# Side-chain swaps in an antibody against DddL

The starting design is an antibody Fv that sits across helices and neighbouring loops of DddL, a putative dimethylsulfoniopropionate lyase from Cereibacter sphaeroides. Every structure and binding outcome here is a computer prediction, not a measurement.

Target: MHSLSERVEQLRLNDCPDWLYLLHEFDALYRQGSDGGSRPIRTHRKRVRDSLALIVEANPAVNDRPPEVKPVTAHLGRALDLGERGAVQGMSRALARVAGRLTWEYGYEKVPKALARKYAYCEILGPRGPICAERLILGFVLFAPSTTYPQHSHKDIEESYISVAGAWSENDAAVHAPGSLILNRPGLEHRITTGDLSPCLLAYAWTGSEERLNQPGMKLSSPRKARIEKGI

Starting design: VH: EVQLVQSGAEVKKPGESLKISCKASGYSFTTYWINWVRQMPGKGLEWMGRIYPDDSDTNYAGKFKDQVTISADKSISTAYLQWSSLKASDTAMYYCAKLWDGWSHFDSWGQGTLVTVSS VL: DIQMTQSPSSLSASVGDRVTITCRASQDYWYWLNWYQQKPGKAPKLLIYDADGLEYGVPSRFSGSGSGTDFTFTISSLQPEDIATYYCQQYDNRPWTFGQGTKVEIK

Backbone model:
Amino acid sequence: MHSLSERVEQLRLNDCPDWLYLLHEFDALYRQGSDGGSRPIRTHRKRVRDSLALIVEANPAVNDRPPEVKPVTAHLGRALDLGERGAVQGMSRALARVAGRLTWEYGYEKVPKALARKYAYCEILGPRGPICAERLILGFVLFAPSTTYPQHSHKDIEESYISVAGAWSENDAAVHAPGSLILNRPGLEHRITTGDLSPCLLAYAWTGSEERLNQPGMKLSSPRKARIEKGI
Amino acid sequence: EVQLVQSGAEVKKPGESLKISCKASGYSFTTYWINWVRQMPGKGLEWMGRIYPDDSDTNYAGKFKDQVTISADKSISTAYLQWSSLKASDTAMYYCAKLWDGWSHFDSWGQGTLVTVSS
Amino acid sequence: DIQMTQSPSSLSASVGDRVTITCRASQDYWYWLNWYQQKPGKAPKLLIYDADGLEYGVPSRFSGSGSGTDFTFTISSLQPEDIATYYCQQYDNRPWTFGQGTKVEIK
């Protein structure tokens, strides 16, 4: 008697219409205003879109991550409602379809207690999945109302934020409209402040070398951490 | 206007030490990687390594690790390339170059420093 | 280390000719590749970034294309001031590496 062995197939992006839909909304978000803005912004938008197109074409692996919540995720439903009524509603609808599957995390080894209650991020595409990629990271950051978030760009990474929902400002400047892109070039420091009445949801993208995006524990430099990392 | 100005040409003997400089202006010196590139006579370009001046984080290509020292003095916006003991094979043109961002392309180059090492 | 092999090592062409230089990576490689021009006695100058991006102020006769292992740099109509050596350079994996160069001359 012969038995047929069956192999569990690796889940792939083309088998995951909700993830694929979310990535199409990321592409649309970065296409918006692609012929305008400063040269650094146009270059960054093109890199994100070109990298995403190559990744989608390759039909990458999709690995489930255990869902994880943080205190700030109590605001996610309202953030999605606000986003659905705004200029980037397609993204909010796409995110809502996968909201229960998200793994929310802090990304820093050390997070002040007050900040830990007011923010978290989730990776959608990147080295940690769920959609596997080595040269691009896409995700979302969620802020509670009345949050001040000191932001530091990474030395080897180009990072952007695009508003999906809520009001926020950079360095106490004018409030950014949904769909606007803020580019964090390497070494620039930014302070994000969210409004008093609503949560704030940002999409983010990281472009960088495979080496840097794949390193465990990627984080903003500090005096102690910088000395440890330079010990190599 | 971004400028990288290198120290003048050097003629040295084997075994001597040398420190050449690259002074930056027209941008925030501390927040961009600055790189060193070697070009041996009649040869192509070789990336040697780089430094992030804010925290002195330094990377070297394997063949140059322990052969040279890259450093920076952020108080005067200057990067350095240094040998403790020169060899005749160190005869080359040395360029400093600034990255556009943290990882992609060299958008500004110094004029080069010719180092000649001969008995 | 990723090795970059340029072809040809040198060429001569007439003013107005189309010039094509290729760069091949030693392994499958993304699209993060730059092209530099170096005139005699001068520092290199960036012309093309990310395979096909034209640097600000660079004439439109220069172009690039490719991904994976095969990349192409083109001068659509060679001018006298284009006499130089051209280098490709990858920035996907450290150490960052350059091609050996292609010397372009006028006949």
């Amino acid at each position: 008697m012969h038995s047929l062995s069956e192999r569990v197939e690796q889940l792939r992006l083309n088998d995951c219409p909700d993830w694929l839909y979310l990535l199409h909304e990321f592409d649309a978000l970065y296409r918006q205003g692609s012929d305008g803005g400063s040269r650094p912004i146009r270059t960054h938008r093109k890199r994100v879109r070109d990298s995403l197109a190559l990744i989608v074409e390759a039909n990458p692996a999709v690995n489930d991550r255990p869902p994880e919540v943080k205190p700030v995720t109590a605001h996610l439903g309202r953030a999605l409602d606000l986003g659905e009524r705004g200029a980037v509603q397609g993204m909010s609808r796409a995110l809502a379809r996968v909201a229960g599957r998200l793994t929310w995390e802090y990304g820093y080894e050390k997070v002040p207690k007050a900040l830990a209650r007011k923010y978290a991020y989730c990776e959608i595409l990147g080295p940690r999945g769920p959609i596997c990629a080595e040269r691009l990271i896409l995700g979302f950051v969620l802020f509670a109302p009345s949050t001040t978030y000191p932001q530091h760009s990474h030395k080897d990474i180009e990072e952007s934020y695009i508003s999906v929902a809520g009001a926020w400002s950079e360095n106490d400047a004018a409030v950014h409209a949904p769909g606007s892109l803020i580019l964090n070039r390497p070494g620039l420091e930014h302070r994000i402040t969210t409004g008093d009445l609503s949560p704030c949801l940002l999409a983010y993208a990281w472009t960088g070398s495979e080496e840097r995006l794949n390193q465990p524990g990627m984080k903003l430099s500090s005096p102690r951490k910088a000395r440890i990392e330079k010990g190599i | 206007e971004v400028q990288l100005v290198q120290s003048g040409a050097e003629v040295k003997k084997p075994g001597e030490s040398l420190k050449i400089s690259c002074k930056a202006s027209g941008y925030s010196f501390t927040t961009y990687w600055i790189n060193w590139v070697r070009q041996m006579p009649g040869k192509g370009l070789e990336w040697m390594g780089r430094i992030y001046p804010d925290d002195s984080d330094t990377n070297y290509a394997g063949k140059f690790k322990d052969q040279v020292t890259i450093s920076a003095d952020k108080s005067i916006s200057t990067a350095y390339l240094q040998w403790s003991s020169l060899k005749a094979s160190d005869t080359a043109m040395y360029y400093c170059a600034k990255l556009w961002d943290g990882w992609s392309h060299f958008d500004s180059w110094g004029q080069g420093t010719l180092v000649t090492v001969s008995s | 280390d990723i090795q970059m092999t340029q072809s040809p090592s040198s060429l001569s062409a007439s003013v107005g000719d189309r010039v094509t230089i290729t760069c091949r990576a030693s392994q499958d490689y993304w699209y993060w590749l730059n092209w530099y021009q170096q005139k005699p006695g001068k520092a290199p100058k960036l012309l093309i970034y990310d395979a096909d991006g034209l640097e600000y102020g660079v004439p439109s006769r220069f172009s690039g294309s490719g991904s994976g292992t095969d990349f192409t740099f083109t001068i659509s109509s060679l001018q006298p001031e284009d006499i130089a050596t051209y280098y490709c350079q990858q920035y996907d994996n450290r150490p960052w590496t350059f091609g050996q160069g292609t010397k372009v001359e006028i006949k």

HC and LC mark the binder's heavy and light chains, and numbering runs sequentially along each chain. The HC loops surround target Lys155 and Asp156 and reach toward Pro186. The LC faces the target helix bearing Arg39, Lys46 and Arg47, and extends to target Arg135 and Glu211.

## HC G102D

Q: HC Gly102 only grazes target Lys155, Asp156 and Pro186. What does an aspartate do here?

A: Predicted binding is about the same, so the starting design remains the current lead. The aspartate rests against target Lys155 and Pro186 and hydrogen-bonds to the Asp156 backbone. Repulsion from the Asp156 side chain may cancel those gains.

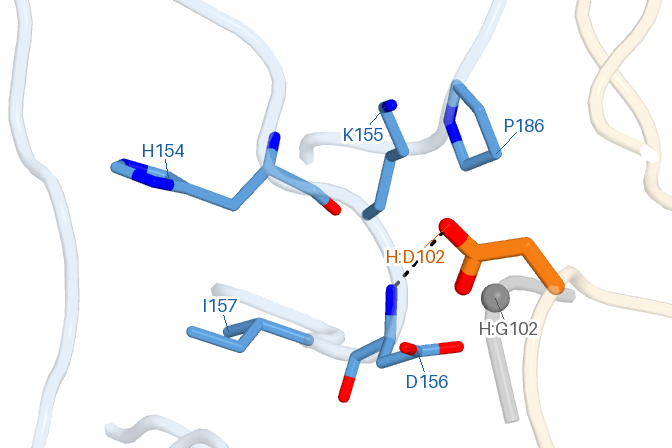
HC G102D near target Lys155, Asp156 and Pro186, with the old residue gray, the new one orange and the target's residues blue. These views use one predicted model apiece and draw its polar contacts as dashes; the description keeps to bonds found in a majority of the models.

## HC W100D

Q: HC Trp100 lies against target Arg39 and Pro40, and its backbone hydrogen-bonds to Arg185. Would an acid suit these basic surroundings?

A: The design underperforms in silico. HC Asp100 forms a salt bridge with target Arg47, but HC Asp101 loses its own. The swap seems to give up a broad aromatic surface merely to move a charge pair.

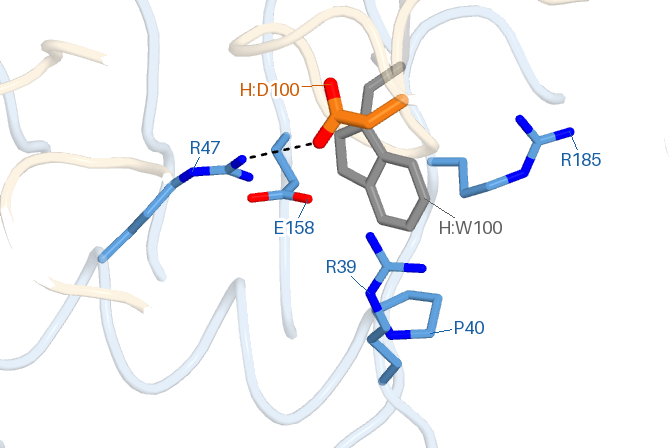
HC W100D with target Arg39, Pro40, Arg47 and Arg185.

## HC W33M

Q: HC Trp33 presses against target Lys155 and hydrogen-bonds to its backbone. How does methionine compare?

A: The swap is predicted to be very harmful. The complex cannot be modelled reliably, so the new contacts are unknown. Methionine lacks both the flat ring and the hydrogen-bond donor, and either loss could matter.

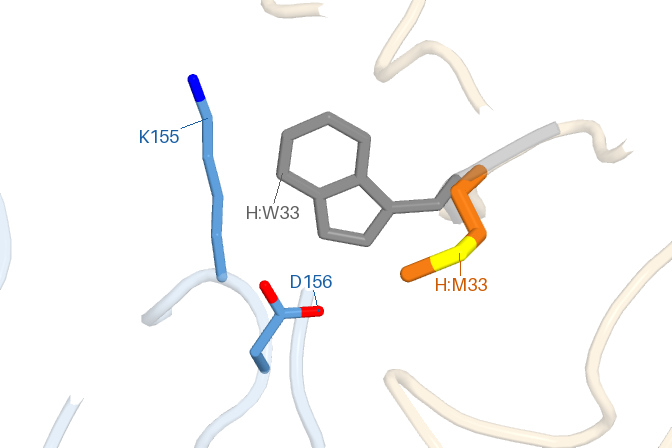
HC W33M beside target Lys155 and Asp156.

## HC D55L

Q: HC Asp55 makes a salt bridge with target Lys155. What happens with leucine, similar in shape but nonpolar?

A: This design is predicted to bind far more weakly, and its placement on the target is uncertain. The lysine probably needs this charged partner, even with HC Asp57 still present.

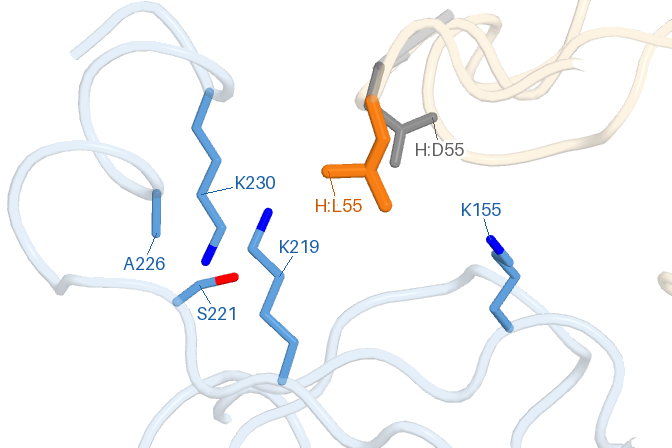
HC D55L with target Lys155, Lys219 and Lys230.

## LC D52Y

Q: LC Asp52 pairs with the charge of target Lys46. How does a tyrosine fare against this helix?

A: It underperforms the current lead in silico. The tyrosine touches and hydrogen-bonds to target Asp50, but the salt bridge goes, and LC Tyr31 loses contacts with target Arg47 and Asp50. These losses apparently outweigh new HC contacts with target Lys230 and Ile232.

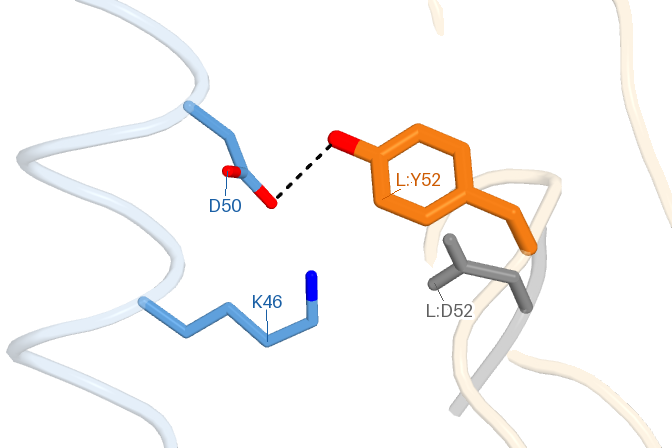
LC D52Y beside target Lys46 and Asp50.

## HC G102S

Q: HC Gly102 makes only faint contact with target Lys155, Asp156 and Pro186. What if it becomes serine?

A: The design is predicted to bind more tightly and becomes the current lead. Serine hydrogen-bonds to the backbones of target Lys155 and Ile157 and nestles against Asp156 and Pro186. Since aspartate brings no gain here, the likely advantage is a small polar group that adds contact without negative charge.

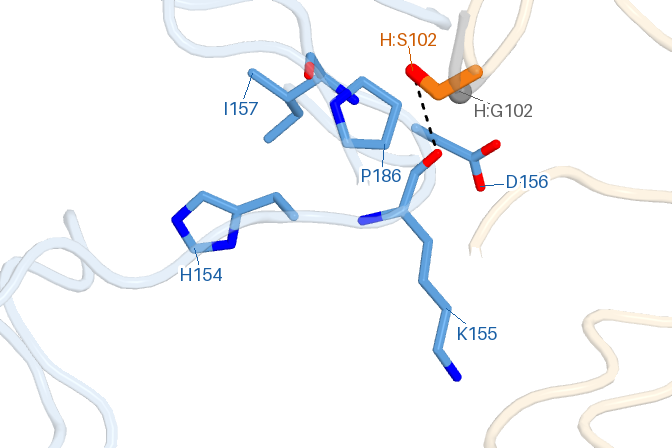
HC G102S among target Lys155, Asp156, Ile157 and Pro186.

## HC Y32W

Q: HC Tyr32 brushes target Arg185 and Pro186. What comes of enlarging the ring to tryptophan?

A: Binding is predicted to be much weaker. Tryptophan does settle against target Pro186, but HC Trp33 loses a hydrogen bond to target Asp156, as does HC Ser102 to the Lys155 backbone. The added bulk may disturb its neighbours' hold on that loop.

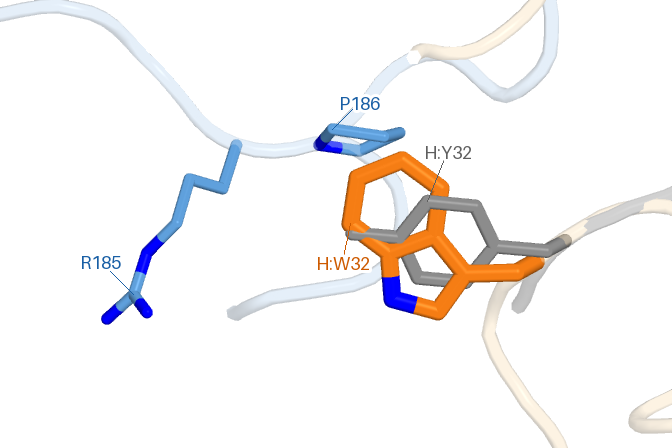
HC Y32W next to target Arg185 and Pro186.

## LC Y56E

Q: LC Tyr56 scarcely reaches target Arg39. Does glutamate make a difference?

A: This design outperforms the current lead in silico and replaces it. Glutamate forms a salt bridge with target Arg39, and LC Trp32 gains a hydrogen bond to the target Gly208 backbone. Trading a marginal ring contact for a complementary charge is the probable benefit.

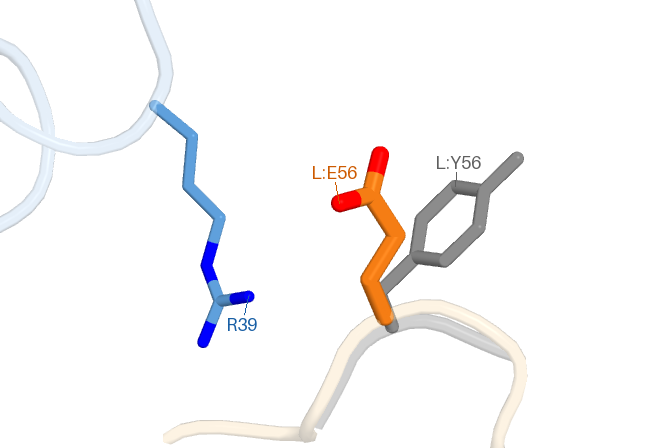
LC Y56E beside target Arg39.

## HC T31G, HC W33Y and LC R94D

Q: HC Thr31 lies against target Pro186 and Gly187, hydrogen-bonding to the latter's backbone. HC Trp33 contacts target Lys155 and Asp156, and LC Arg94 pairs with target Glu211. What if they become glycine, tyrosine and aspartate?

A: Together the swaps are predicted to be very harmful. Tyrosine keeps the tryptophan's contacts, but glycine nearly lets go, and the aspartate puts a negative charge beside target Glu211. HC Arg50 also loses its salt bridge with target Asp156. The charge reversal is a plausible cause, though no swap is isolated.

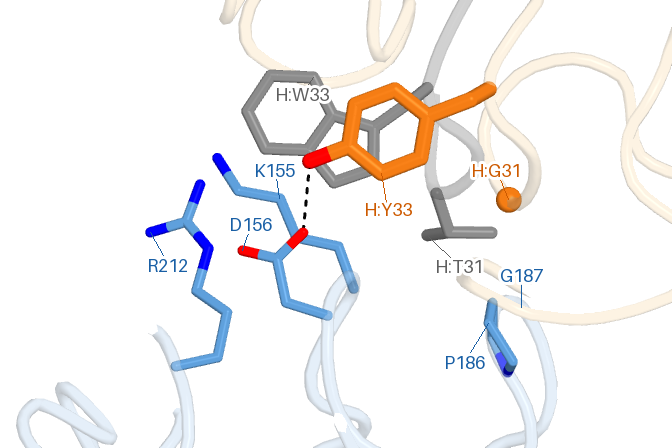
HC W33Y and HC T31G with target Lys155, Asp156, Pro186 and Gly187.

## HC T31N, HC W100N and HC W103N

Q: HC Thr31 meets target Pro186 and Gly187, while HC Trp100 covers target Arg39, Pro40, Thr43 and Arg185. HC Trp103 spans target Asp156, Ile157 and Thr207 through Ser209. How does asparagine at all three positions fare?

A: The design underperforms badly in silico and yields no trustworthy binding arrangement. Losing two large aromatic surfaces is a likely reason, but the individual effects cannot be separated.

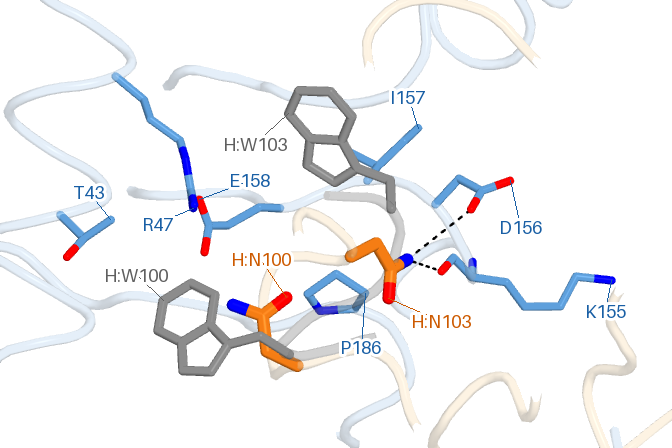
HC W103N and HC W100N with target Thr43, Arg47, Asp156 and Ile157.

## HC Y32M, HC W103I and LC Y49M

Q: HC Tyr32 now leans on target Pro186 and hydrogen-bonds to its backbone. HC Trp103 stretches from target Asp156 to Ser209, and framework residue LC Tyr49 skims target Arg39, Thr43 and Arg47. What follows when nonaromatic hydrophobic residues replace these rings?

A: The design is predicted to bind more weakly. HC Met32 makes no lasting contact, and LC Met49 stays peripheral. HC Ile103 touches target Arg47, Asp156, Glu158 and Arg212, but not the stretch around Gly208. Hydrophobicity alone may not substitute for ring shape, though no single swap can be blamed.

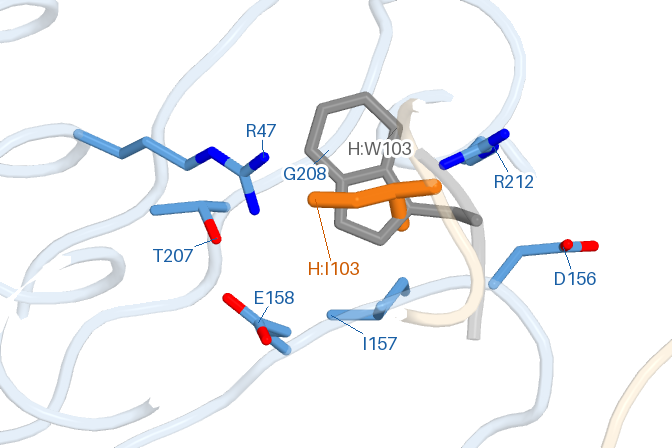
HC W103I with target Arg47, Asp156, Gly208 and Arg212.

## HC T31S, LC W32Y and LC G53N

Q: HC Thr31 contacts target Pro186 and Gly187. LC Trp32 touches target Arg47 and hydrogen-bonds to the Gly208 backbone, while LC Gly53 has no consistent partner. What do serine, tyrosine and asparagine do in their places?

A: The combination is predicted to be slightly helpful, and all three swaps enter the current lead. Serine keeps the hydrogen bond to target Gly187, tyrosine makes only glancing contacts, and asparagine reaches target Lys46. That added contact may help, but the credit belongs to the set.

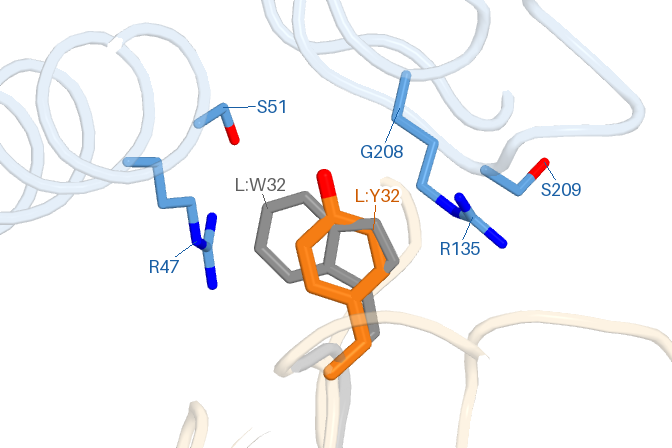
LC W32Y among target Arg47, Ser51, Arg135 and Gly208.

## LC N53D

Q: LC Asn53 rests against target Lys46. What does a negative charge do here?

A: The swap is predicted to be harmless but no gain, so asparagine stays. Aspartate adds a salt bridge with target Lys46, while HC Trp100 loses its backbone hydrogen bond to target Arg185 and LC Trp30 leaves target Ile55. With LC Asp52 already serving that lysine, another acid may add little.

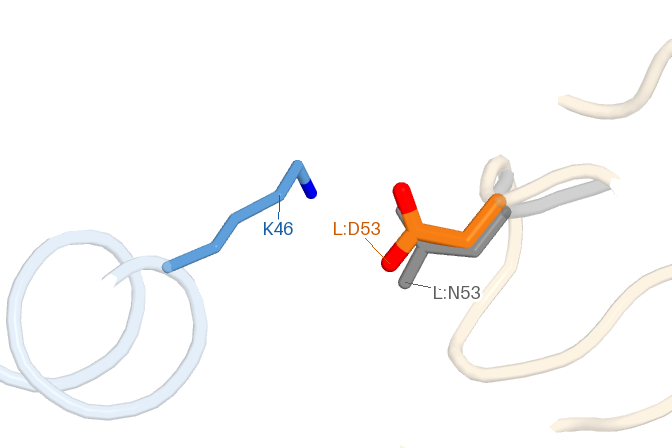
LC N53D beside target Lys46.

## LC Y29R

Q: LC Tyr29 just grazes target Arg135. How does an arginine fare here?

A: The design slightly outperforms the current lead in silico and takes its place. The new residue's contacts do not explain this, since it brings a like charge near target Arg135. The effect may be indirect: LC Tyr31, Tyr32 and Asp92 gain contact with target Arg47, Arg135 and Ser209 respectively, although other contacts are lost.

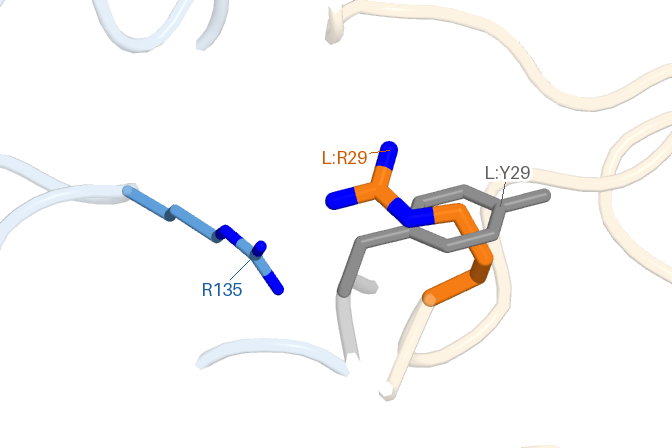
LC Y29R beside target Arg135.

## The resulting design

The best design overall carries HC T31S and G102S with LC Y29R, W32Y, G53N and Y56E. It is predicted to bind far more tightly than the start, and its interface is modelled with confidence.

Final design: VH: EVQLVQSGAEVKKPGESLKISCKASGYSFTSYWINWVRQMPGKGLEWMGRIYPDDSDTNYAGKFKDQVTISADKSISTAYLQWSSLKASDTAMYYCAKLWDSWSHFDSWGQGTLVTVSS VL: DIQMTQSPSSLSASVGDRVTITCRASQDRWYYLNWYQQKPGKAPKLLIYDADNLEEGVPSRFSGSGSGTDFTFTISSLQPEDIATYYCQQYDNRPWTFGQGTKVEIK

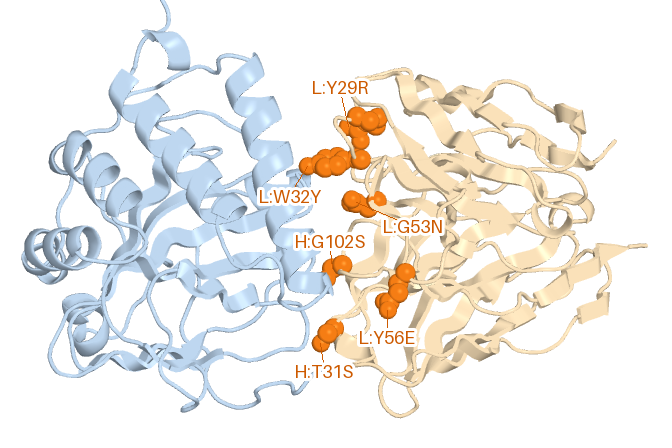
The whole final complex, with the target pale blue, the binder pale orange and side chains that differ from the start as orange spheres.

## What this target wants from a binder

Around target Lys155 and Asp156, the predictions favor tryptophan at HC 33 and an acid at HC 55, accompanied by HC Arg50, Tyr52 and Asp57. A small, neutral serine suits HC 102, although its hydrogen bonds do not persist in the final model.

Along the target's basic helix, they favor acids at LC 52 for Lys46 and LC 56 for Arg39, with LC Asp50 and HC Asp101 meeting Arg47. Broad aromatic contact is preferred at HC 100 and probably at HC 103, which changes only alongside other positions.

The predictions argue against removing established salt bridges, trading these tryptophans for small polar residues, or enlarging HC Tyr32 to tryptophan. An added acid looks useful only where it meets a positive charge without crowding another acid or costing existing contacts.